# Shaping an antibody against FliT

The target is the flagellar protein FliT from Paraburkholderia phymatum: MANDALTRAYGLTKELESVALQGDWTRAASLVEACSPLFRQLAPEQSAEALDMIREIHRINASVMQRAHASRDELAARQNEAISKIEAARQYQITGIMSARSR

The starting antibody Fv has a heavy chain (HC) and a light chain (LC), each numbered sequentially: VH: QVQLVQSGAEVKETGESLNISCKVSGNSLTERAISWVRQMPGNGLEWMGRIILRLGSINYRPSFQGHVTISADKSTSTAYLQWRSLKASDTAMYYCARASTSGSGDSYYADYISIWGQGTMVTVSS VL: EIVMTQSPLTLPVTPGAPASISCRSSQSVVNLFGYTLLDWYLQKPGQSPQLLIYLVSNRASGVPDRFSGSGSGTDFTLKISRVEAEDVGVYYCMQDIQGEDFGQGTRLEIK

The two are predicted to dock like this:
Amino acid sequence: MANDALTRAYGLTKELESVALQGDWTRAASLVEACSPLFRQLAPEQSAEALDMIREIHRINASVMQRAHASRDELAARQNEAISKIEAARQYQITGIMSARSR
Amino acid sequence: QVQLVQSGAEVKETGESLNISCKVSGNSLTERAISWVRQMPGNGLEWMGRIILRLGSINYRPSFQGHVTISADKSTSTAYLQWRSLKASDTAMYYCARASTSGSGDSYYADYISIWGQGTMVTVSS
Amino acid sequence: EIVMTQSPLTLPVTPGAPASISCRSSQSVVNLFGYTLLDWYLQKPGQSPQLLIYLVSNRASGVPDRFSGSGSGTDFTLKISRVEAEDVGVYYCMQDIQGEDFGQGTRLEIK
């Protein structure tokens, strides 16, 4: 393969796809960081074969980013629900104390 | 010269299976990605999915995942779009298309979908 | 999935007049190398689609110079400086960064 950096980046991108499906975002971030210098090594001219690899790299990165955003949004929703429950319990205690005192 | 030649028009009933083809002439199928595009009567173009045979990659728009199967046969340079069970809403024109370079050089970071098949009309009656 | 929104959806034009078609993407369509993967297609009546413009502003082989493309970010424009009868058809923008999402199409009609 004439483009060793691209072939290496493609392999890491395939691993990134697998790791993201497993939800291992720490390793996913490490794989993204490992790809960055490989992309900087690419010559401006690419063969048709290389263009197909680049297209796949883009599809996978977009998919991984979409999954990361969904995972973050789900976590945020769970945190917000917990906060709401804590506030409701606090208000219930305050209301109960006020009612008892006025009696 | 690369051409995409599609199989002929089909008239089918709901529930039947169907396999339509797209033969690549002039180049090996394994050279470039092949996309399938649907155009329902009176409507616009809708990407269905893509096969990149050399990479073993097949990807679908989510709305088509599980309803159609995209495949290819390297030995015949032919890509396929298949249904196990047709619906009336599958009545449409189906195009295959592939990327090529628009010039004589190899200096690209992207594919350009520039070669289209003639289309395969599929009519599904209930 | 990237939503591509075209306007207008129908464009009646007097022969010889200019025409302008807008396309907006729901997110960036710039690839890792800085290229903007936004293409334009024309589908003439009864024909397969044909490539007009690739990478925002580059005319495909055989496309007359009265066609031009421009844009940046998420907003793109196709212009025809003087519309001819042969330009009748449906124009589509398409993003090619993650799958191929087409705009709804703009039907150009001669008044």
């Amino acid at each position: 393969m004439a483009n060793d950096a691209l072939t290496r980046a493609y392999g890491l991108t395939k691993e990134l796809e697998s790791v993201a499906l497993q939800g291992d975002w720490t390793r996913a971030a490490s794989l993204v960081e490992a790809c960055s210098p490989l992309f900087r090594q690419l010559a401006p001219e690419q063969s048709a074969e290389a263009l197909d690899m680049i297209r796949e790299i883009h599809r996978i990165n977009a998919s991984v980013m979409q999954r990361a955003h969904a995972s973050r949004d789900e976590l945020a929703a769970r945190q917000n629900e917990a906060i709401s429950k804590i506030e409701a319990a606090r208000q219930y205690q305050i209301t109960g104390i006020m009612s008892a005192r006025s009696r | 010269q690369v051409q995409l030649v599609q199989s002929g028009a089909e008239v089918k009933e709901t529930g039947e299976s169907l396999n339509i083809s797209c033969k690549v002439s002039g180049n090996s199928l394994t050279e470039r990605a092949i996309s399938w595009v649907r155009q329902m009567p009176g409507n616009g173009l809708e990407w269905m999915g893509r096969i990149i045979l050399r990479l073993g990659s097949i990807n679908y728009r989510p709305s088509f995942q599980g309803h159609v199967t995209i495949s290819a046969d390297k030995s015949t340079s032919t890509a396929y779009l298949q249904w196990r069970s047709l619906k009336a809403s599958d009545t449409a024109m189906y195009y295959c298309a592939r990327a090529s370079t628009s010039g004589s050089g190899d200096s690209y970071y992207a594919d350009y979908i520039s070669i289209w098949g003639q289309g395969t009309m599929v009519t599904v009656s209930s | 999935e990237i939503v591509m929104t075209q306007s207008p959806l129908t464009l009646p034009v007097t022969p010889g007049a200019p025409a302008s078609i807008s396309c907006r993407s729901s997110q960036s369509v710039v690839n890792l190398f800085g290229y903007t993967l936004l293409d334009w297609y024309l589908q003439k009546p009864g024909q397969s689609p044909q490539l007009l413009i690739y990478l925002v502003s580059n005319r495909a082989s055989g496309v007359p110079d009265r066609f031009s493309g421009s844009g940046s970010g998420t907003d793109f424009t196709l212009k025809i400086s003087r519309v001819e009868a042969e330009d009748v058809g449906v124009y589509y923008c398409m993003q090619d960064i993650q799958g191929e999402d087409f705009g709804q199409g703009t039907r150009l009609e001669i008044k």

All structures and outcomes here are computed rather than measured, and may not reflect real binding.

## The loops around FliT Asp52 and Arg55

After HC I52R, HC S57N and LC N31K, the binder is predicted to show a large loss in affinity relative to the starting design. Originally, HC Ile52 rests on FliT Asp52, HC Ser57 hydrogen-bonds to FliT Glu56, and LC Asn31 lies against FliT His58. The variant cannot be placed reliably, so contacts do not explain the loss. The starting sequence remains the working design.

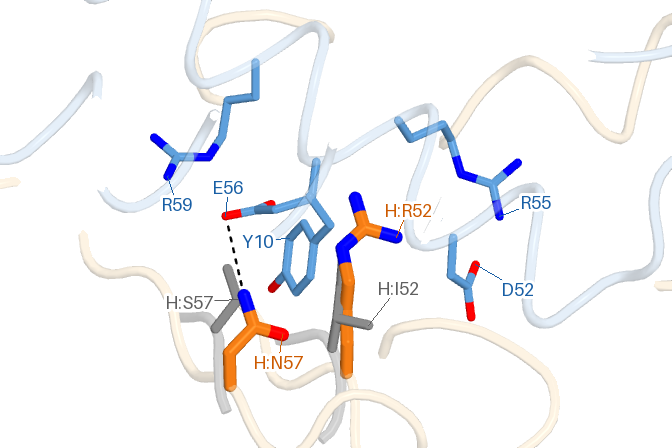
HC I52R and S57N near FliT Asp52 and Glu56, with old side chains gray, new ones orange and target residues blue. Each close-up shows one of several predicted models, with close polar atoms joined by dashes; only those that persist from model to model count as bonds in the text.

For HC R32G, HC Y112I and LC I97L, predicted binding is far lower. HC Arg32 in CDR-H1 forms a salt bridge with FliT Asp52, HC Tyr112 grazes FliT Arg55, and LC Ile97 leans on FliT His58. Glycine cannot keep that bridge, a plausible cost, though the variant's position is too uncertain to tell.

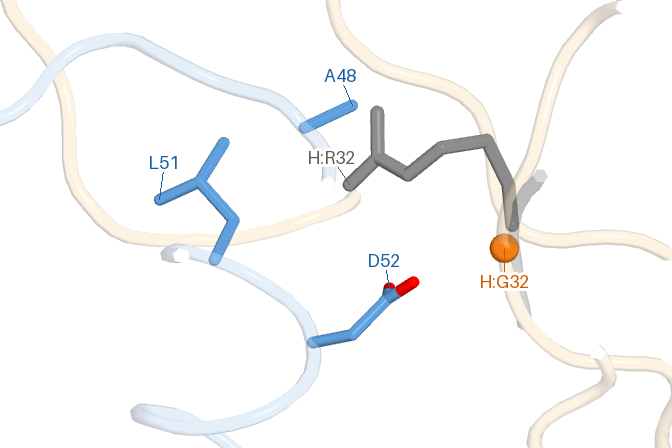
HC R32G beside FliT Ala48, Leu51 and Asp52.

Against the working design, the variant with HC A110R, LC D96Y and LC E100P loses heavily on predicted affinity. LC Asp96 and Glu100 in CDR-L3 both pair with FliT Arg55, while HC Ala110 brushes FliT Leu51. No dependable complex emerges, but removing both acids and adding a base probably makes the site less welcoming to the target's arginine.

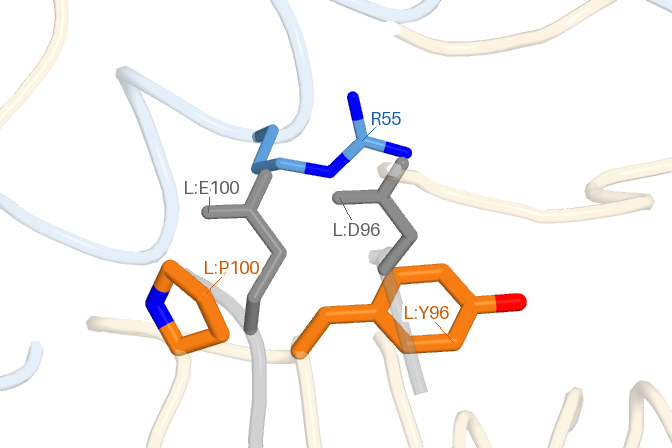
LC D96Y and E100P around FliT Arg55.

## FliT's Pro44 loop and His58

Next comes the binder carrying HC D106E, LC N31T and LC F33Q, which is expected to underperform the working design by far. HC Glu106 loses the aspartate's faint contacts, and LC Thr31 only skims FliT Ile54 and His58. Where LC Phe33 covers FliT Leu42 and Ile54, glutamine meets FliT Phe39 and Leu42, a greasy patch that may suit an amide poorly. The binder also shifts, breaking the salt bridge between HC Asp111 and FliT Arg55.

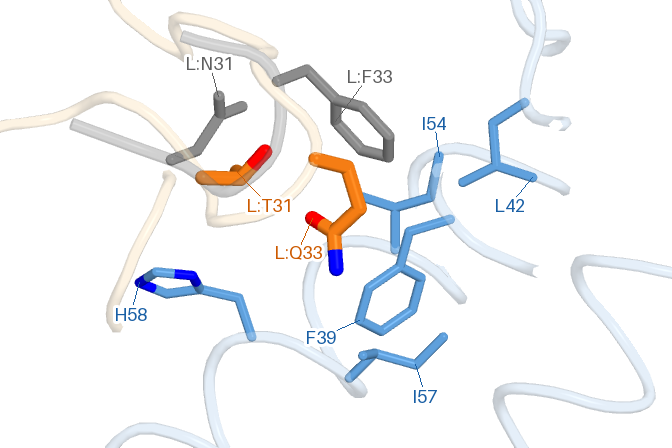
LC F33Q and N31T near FliT Phe39, Leu42, Ile54 and His58.

After HC Y109G and LC I97L, the binder is predicted to hold FliT more tightly than the working design does. In CDR-H3, HC Tyr109 rests against FliT Pro44, whereas glycine makes a backbone-to-backbone hydrogen bond with it. Losing the ring may let the main chains approach each other. LC Leu97 keeps the contact with FliT His58. Their contributions cannot be separated, and both replacements enter the working design.

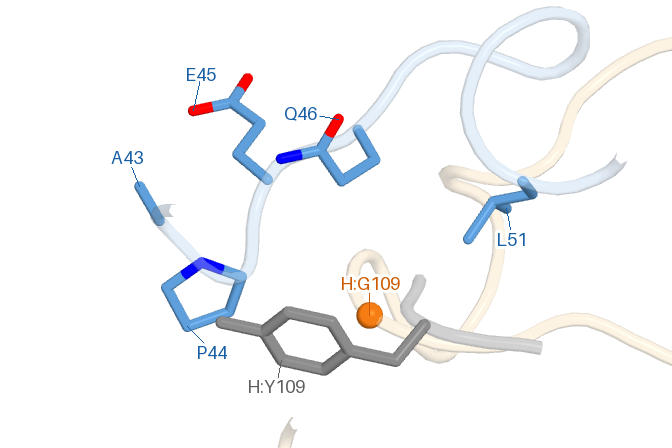
HC Y109G beside the FliT loop from Ala43 to Gln46.

## CDR-H2 and the patch at FliT Met53

Taken together, HC R32L, L55M and N59T appear to strongly disfavor binding in the prediction. Leucine cannot reproduce the salt bridge from HC Arg32 to FliT Asp52, and threonine may not reach FliT Glu56 and Arg59, which HC Asn59 hydrogen-bonds. Methionine preserves the nonpolar character of HC Leu55, which sits on FliT Tyr10, Met53 and Glu56. Without a trustworthy structure, the cause stays open.

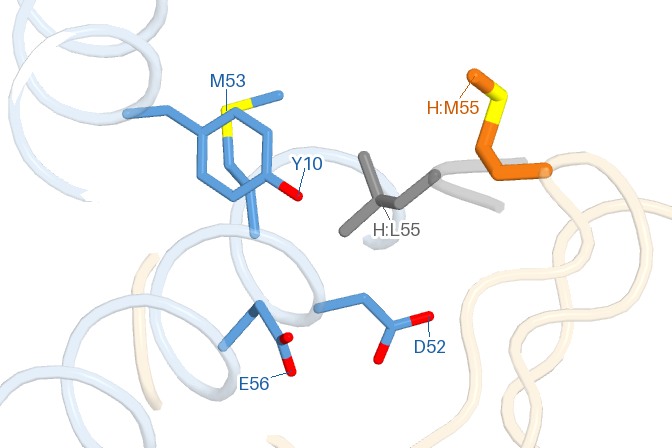
HC L55M, overlaid on the earlier design's pose, near FliT Tyr10, Met53 and Glu56.

After HC R54K and L55H, the binder is expected to show a large drop in affinity. HC Arg54 lies along FliT Glu49, and lysine keeps its charge but changes its reach and shape. Histidine brings a polar ring to the position facing FliT Tyr10 and Met53. Either could disturb the fit, but the new contacts are unresolved.

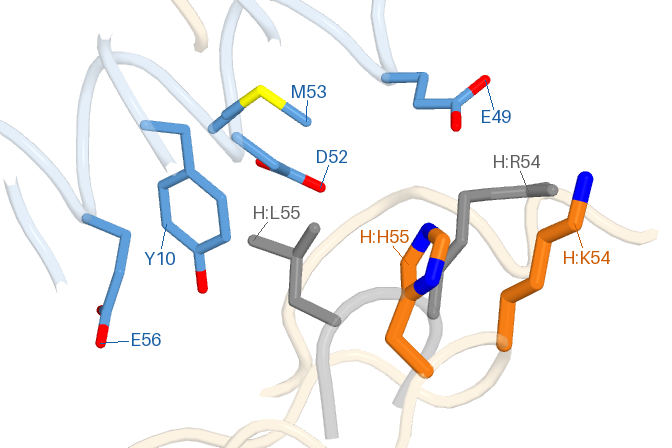
HC L55H and R54K, overlaid on the earlier design's pose, near FliT Tyr10, Glu49 and Met53.

For HC L55E and D111S, computed binding is much lower. Glutamate would put a negative charge beside FliT Glu56 and its nonpolar neighbors, while serine cannot keep the salt bridge from HC Asp111 to FliT Arg55. Both explanations rest on the old contacts, because the variant finds no convincing placement.

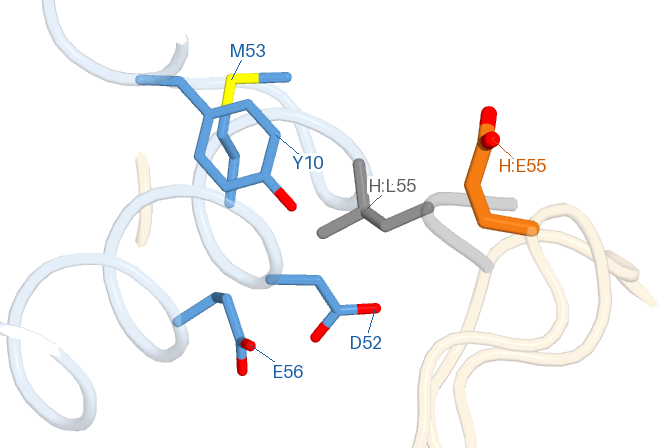
HC L55E, overlaid on the earlier design's pose, facing FliT Tyr10, Met53 and Glu56.

## CDR-H3 at FliT Arg55

Against the working design, the variant with HC D111Y and LC L97I loses by a wide margin on predicted affinity. HC Asp111 touches FliT Leu51 and pairs with FliT Arg55. Tyrosine instead lies against that arginine and hydrogen-bonds to it, which may be a poor substitute for an opposite charge. The restored LC Ile97 still meets FliT His58, while LC Gln98 moves from FliT Ala62 to that histidine.

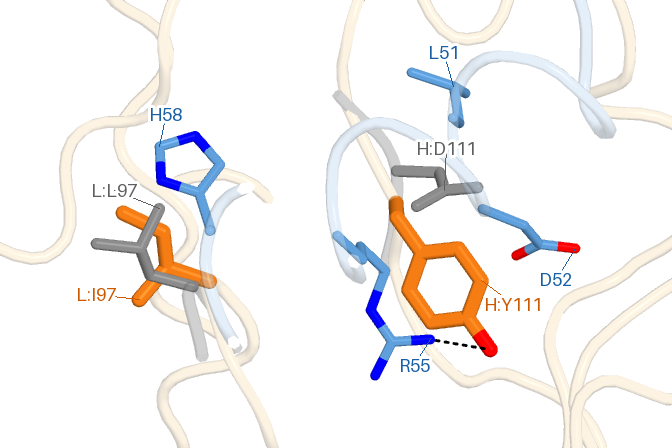
HC D111Y and LC L97I with FliT Leu51, Arg55 and His58.

The binder carrying HC E31Y, HC D111E and LC Q98V is predicted to fall far short of the working design. HC Glu111 keeps the bridge to FliT Arg55 but brings its charge close to FliT Asp52, which trades its salt bridge with HC Arg32 for one with HC Arg54. The longer acid may therefore unsettle the charge network. HC Tyr31 loses the glutamate's marginal contacts, and LC Val98 stays on FliT Ala62.

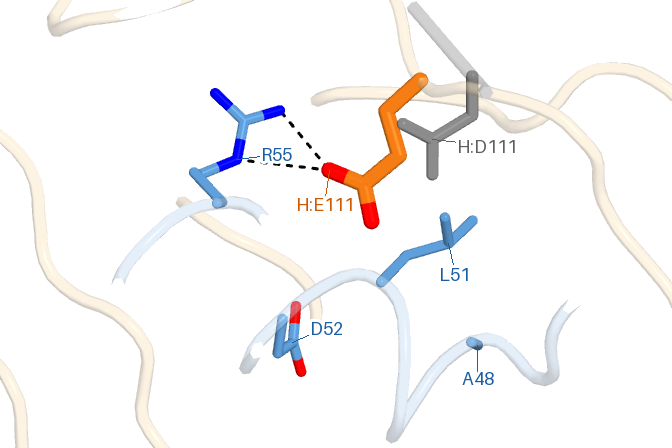
HC D111E among FliT Leu51, Asp52 and Arg55.

## CDR-L1 and FliT's Phe39 to Gln46 stretch

After HC L55I, LC F33L and LC Y35R, the modelled binder grips FliT more tightly than the working design does. HC Ile55 keeps the leucine's partners. LC Leu33 holds FliT Leu42, Gln46 and Ile54 but gives up the ring's contacts with FliT Ala43 and Pro44. LC Tyr35 has no stable partner, whereas arginine hydrogen-bonds to the FliT Pro44 backbone as HC Gly109 lets go of it. The smaller leucine may leave room for this long hydrogen-bond donor, though no replacement is tested alone. All three join the working design.

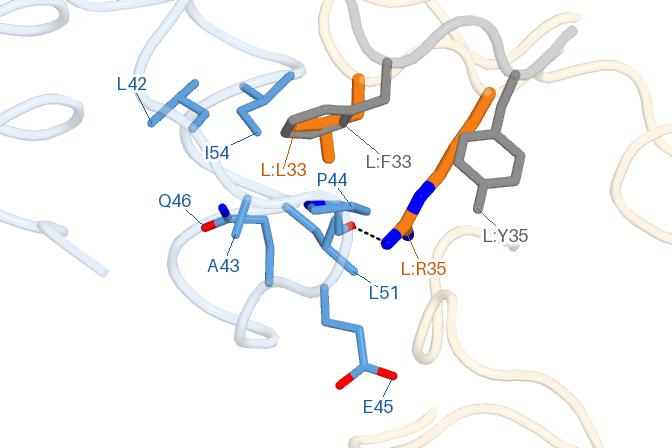
LC F33L and Y35R beside FliT Leu42, Pro44, Gln46 and Ile54.

As a pair, HC R32L and LC R35I appear to weigh heavily against binding in the model. HC Leu32 loses the arginine's hold on FliT Ala48 and Asp52, and HC Arg54 moves its salt bridge from FliT Glu49 to that aspartate. LC Ile35 only grazes FliT Pro44, and its side chain cannot donate a hydrogen bond. Both replacements remove a polar link, so either may be responsible.

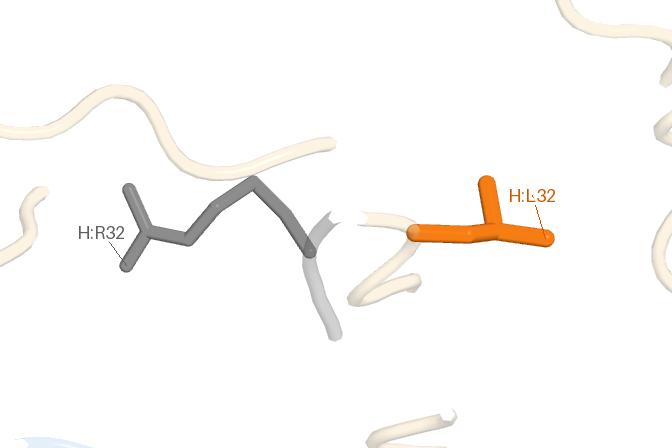
HC R32L, with the old binder overlaid on the new pose and no target residue close enough to draw.

After LC L32V and D96I, the binder is expected to show about the same affinity as the working design, which stays unchanged. LC Val32 keeps the contact with FliT Phe39 and the backbone hydrogen bond to FliT His58, but no longer nestles against FliT Ile54 and His58. LC Ile96 still touches FliT Arg55 without the aspartate's salt bridge. LC Glu100 forms one instead, which may compensate.

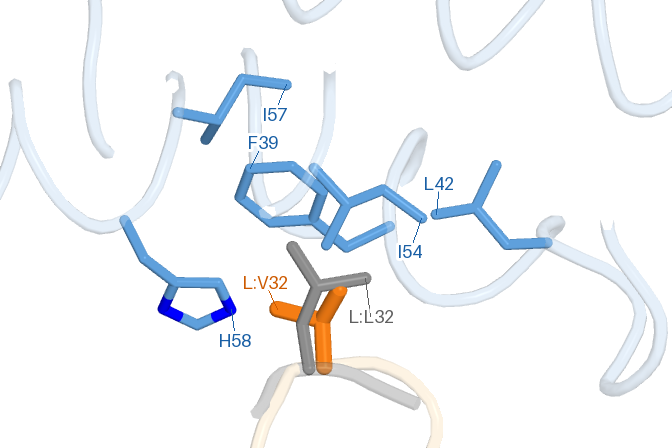
LC L32V near FliT Phe39, Ile54 and His58.

For HC R54S, LC N31D and LC L33F, predicted binding is sharply lower. Serine gives up the salt bridge from HC Arg54 to FliT Glu49, while LC Asp31 stays against FliT His58. The restored LC Phe33 spreads over FliT Ala43 and Pro44 again, and LC Arg35 loses its hydrogen bond there. This fits the idea that ring and arginine compete for the loop, although the missing bridge may matter as much.

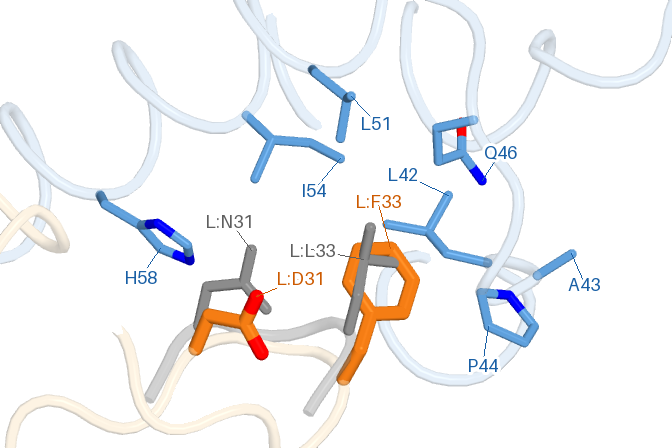
LC L33F and N31D with FliT Leu42, Pro44, Ile54 and His58.

Against the working design, the LC L32F and R35Y variant loses on predicted affinity. LC Phe32 keeps the leucine's contacts and adds FliT Leu42 and Ile57. LC Tyr35 preserves the hydrogen bond to FliT Pro44 and also rests against it. These local contacts do not explain the decline, though elsewhere a salt bridge between HC Arg50 and FliT Glu56 disappears.

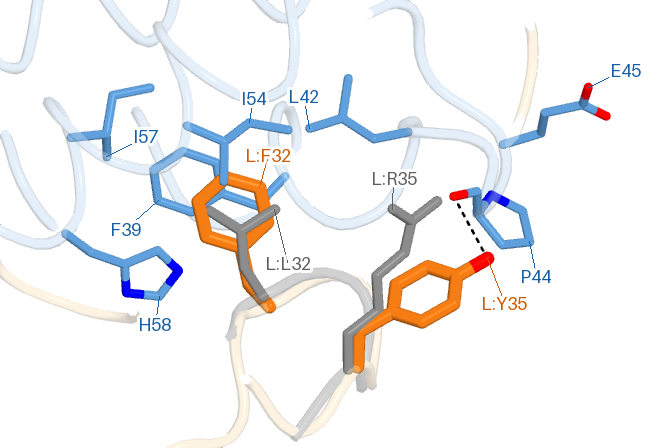
LC L32F and R35Y near FliT Phe39, Leu42, Pro44 and Ile57.

## CDR-H1 and CDR-L3 along the helix

The binder carrying HC A33P and LC Q98V roughly matches the working design in predicted binding, and neither replacement is kept. Proline, which has no backbone NH, loses the hydrogen bond from HC Ala33 to FliT Asp52, but HC Arg54 switches over to pair with that acid. LC Val98 touches FliT Ala62 as glutamine does. Its tolerance here suggests that the earlier loss involving LC Q98V owes more to HC D111E or E31Y.

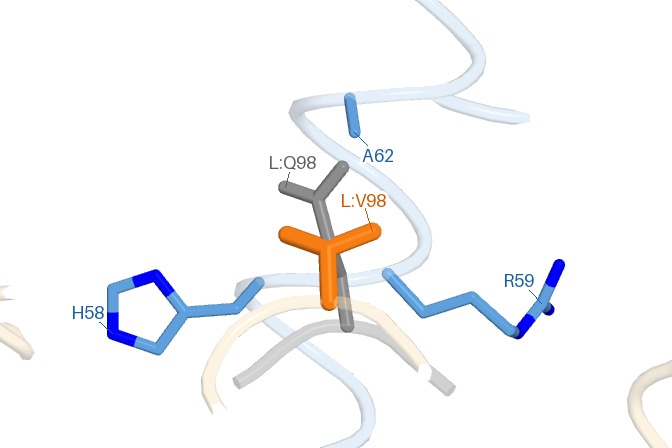
LC Q98V beside FliT His58, Arg59 and Ala62.

## The whole interface

The best design carries HC L55I and Y109G with LC F33L, Y35R and I97L, and is predicted to bind far better than the start, with a confidently modelled interface: VH: QVQLVQSGAEVKETGESLNISCKVSGNSLTERAISWVRQMPGNGLEWMGRIILRIGSINYRPSFQGHVTISADKSTSTAYLQWRSLKASDTAMYYCARASTSGSGDSYGADYISIWGQGTMVTVSS VL: EIVMTQSPLTLPVTPGAPASISCRSSQSVVNLLGRTLLDWYLQKPGQSPQLLIYLVSNRASGVPDRFSGSGSGTDFTLKISRVEAEDVGVYYCMQDLQGEDFGQGTRLEIK

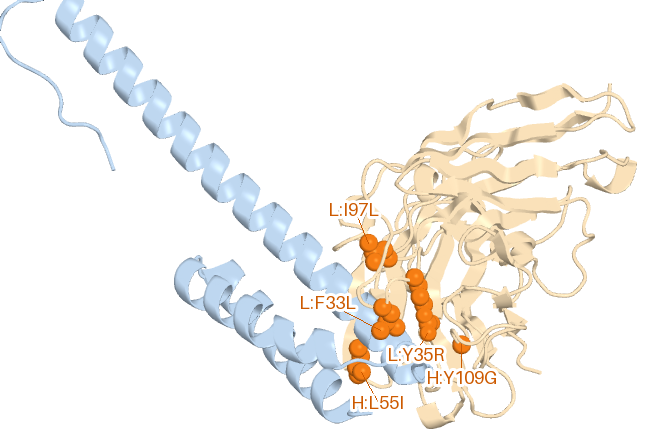
The final complex, with FliT pale blue, the binder pale orange and side chains that differ from the start as orange spheres.

Because every variant combines replacements, the lessons for single positions are inferences. Along FliT's charged helix, the predictions favor complementary charges of the appropriate length: HC Arg32 for FliT Asp52, HC Arg54 for FliT Glu49, HC Arg50 for FliT Glu56, and the short HC Asp111 for FliT Arg55, supported by an acid at LC 96 or 100.

On the nonpolar patches, they favor medium-sized aliphatic side chains: HC Ile55 against FliT Tyr10 and Met53, LC Leu32 and Leu33 across FliT Phe39, Leu42 and Ile54, and LC Leu97 joining LC Asn31 at FliT His58. Around FliT Pro44, the preferred combination is glycine at HC 109 and an arginine at LC 35 that reaches the target's backbone.

The predictions argue against removing the heavy chain's salt bridges, dropping both CDR-L3 acids, or placing polar side chains at HC 55 or LC 33. Extra aromatic bulk in CDR-L1 can touch more of FliT without improving predicted affinity.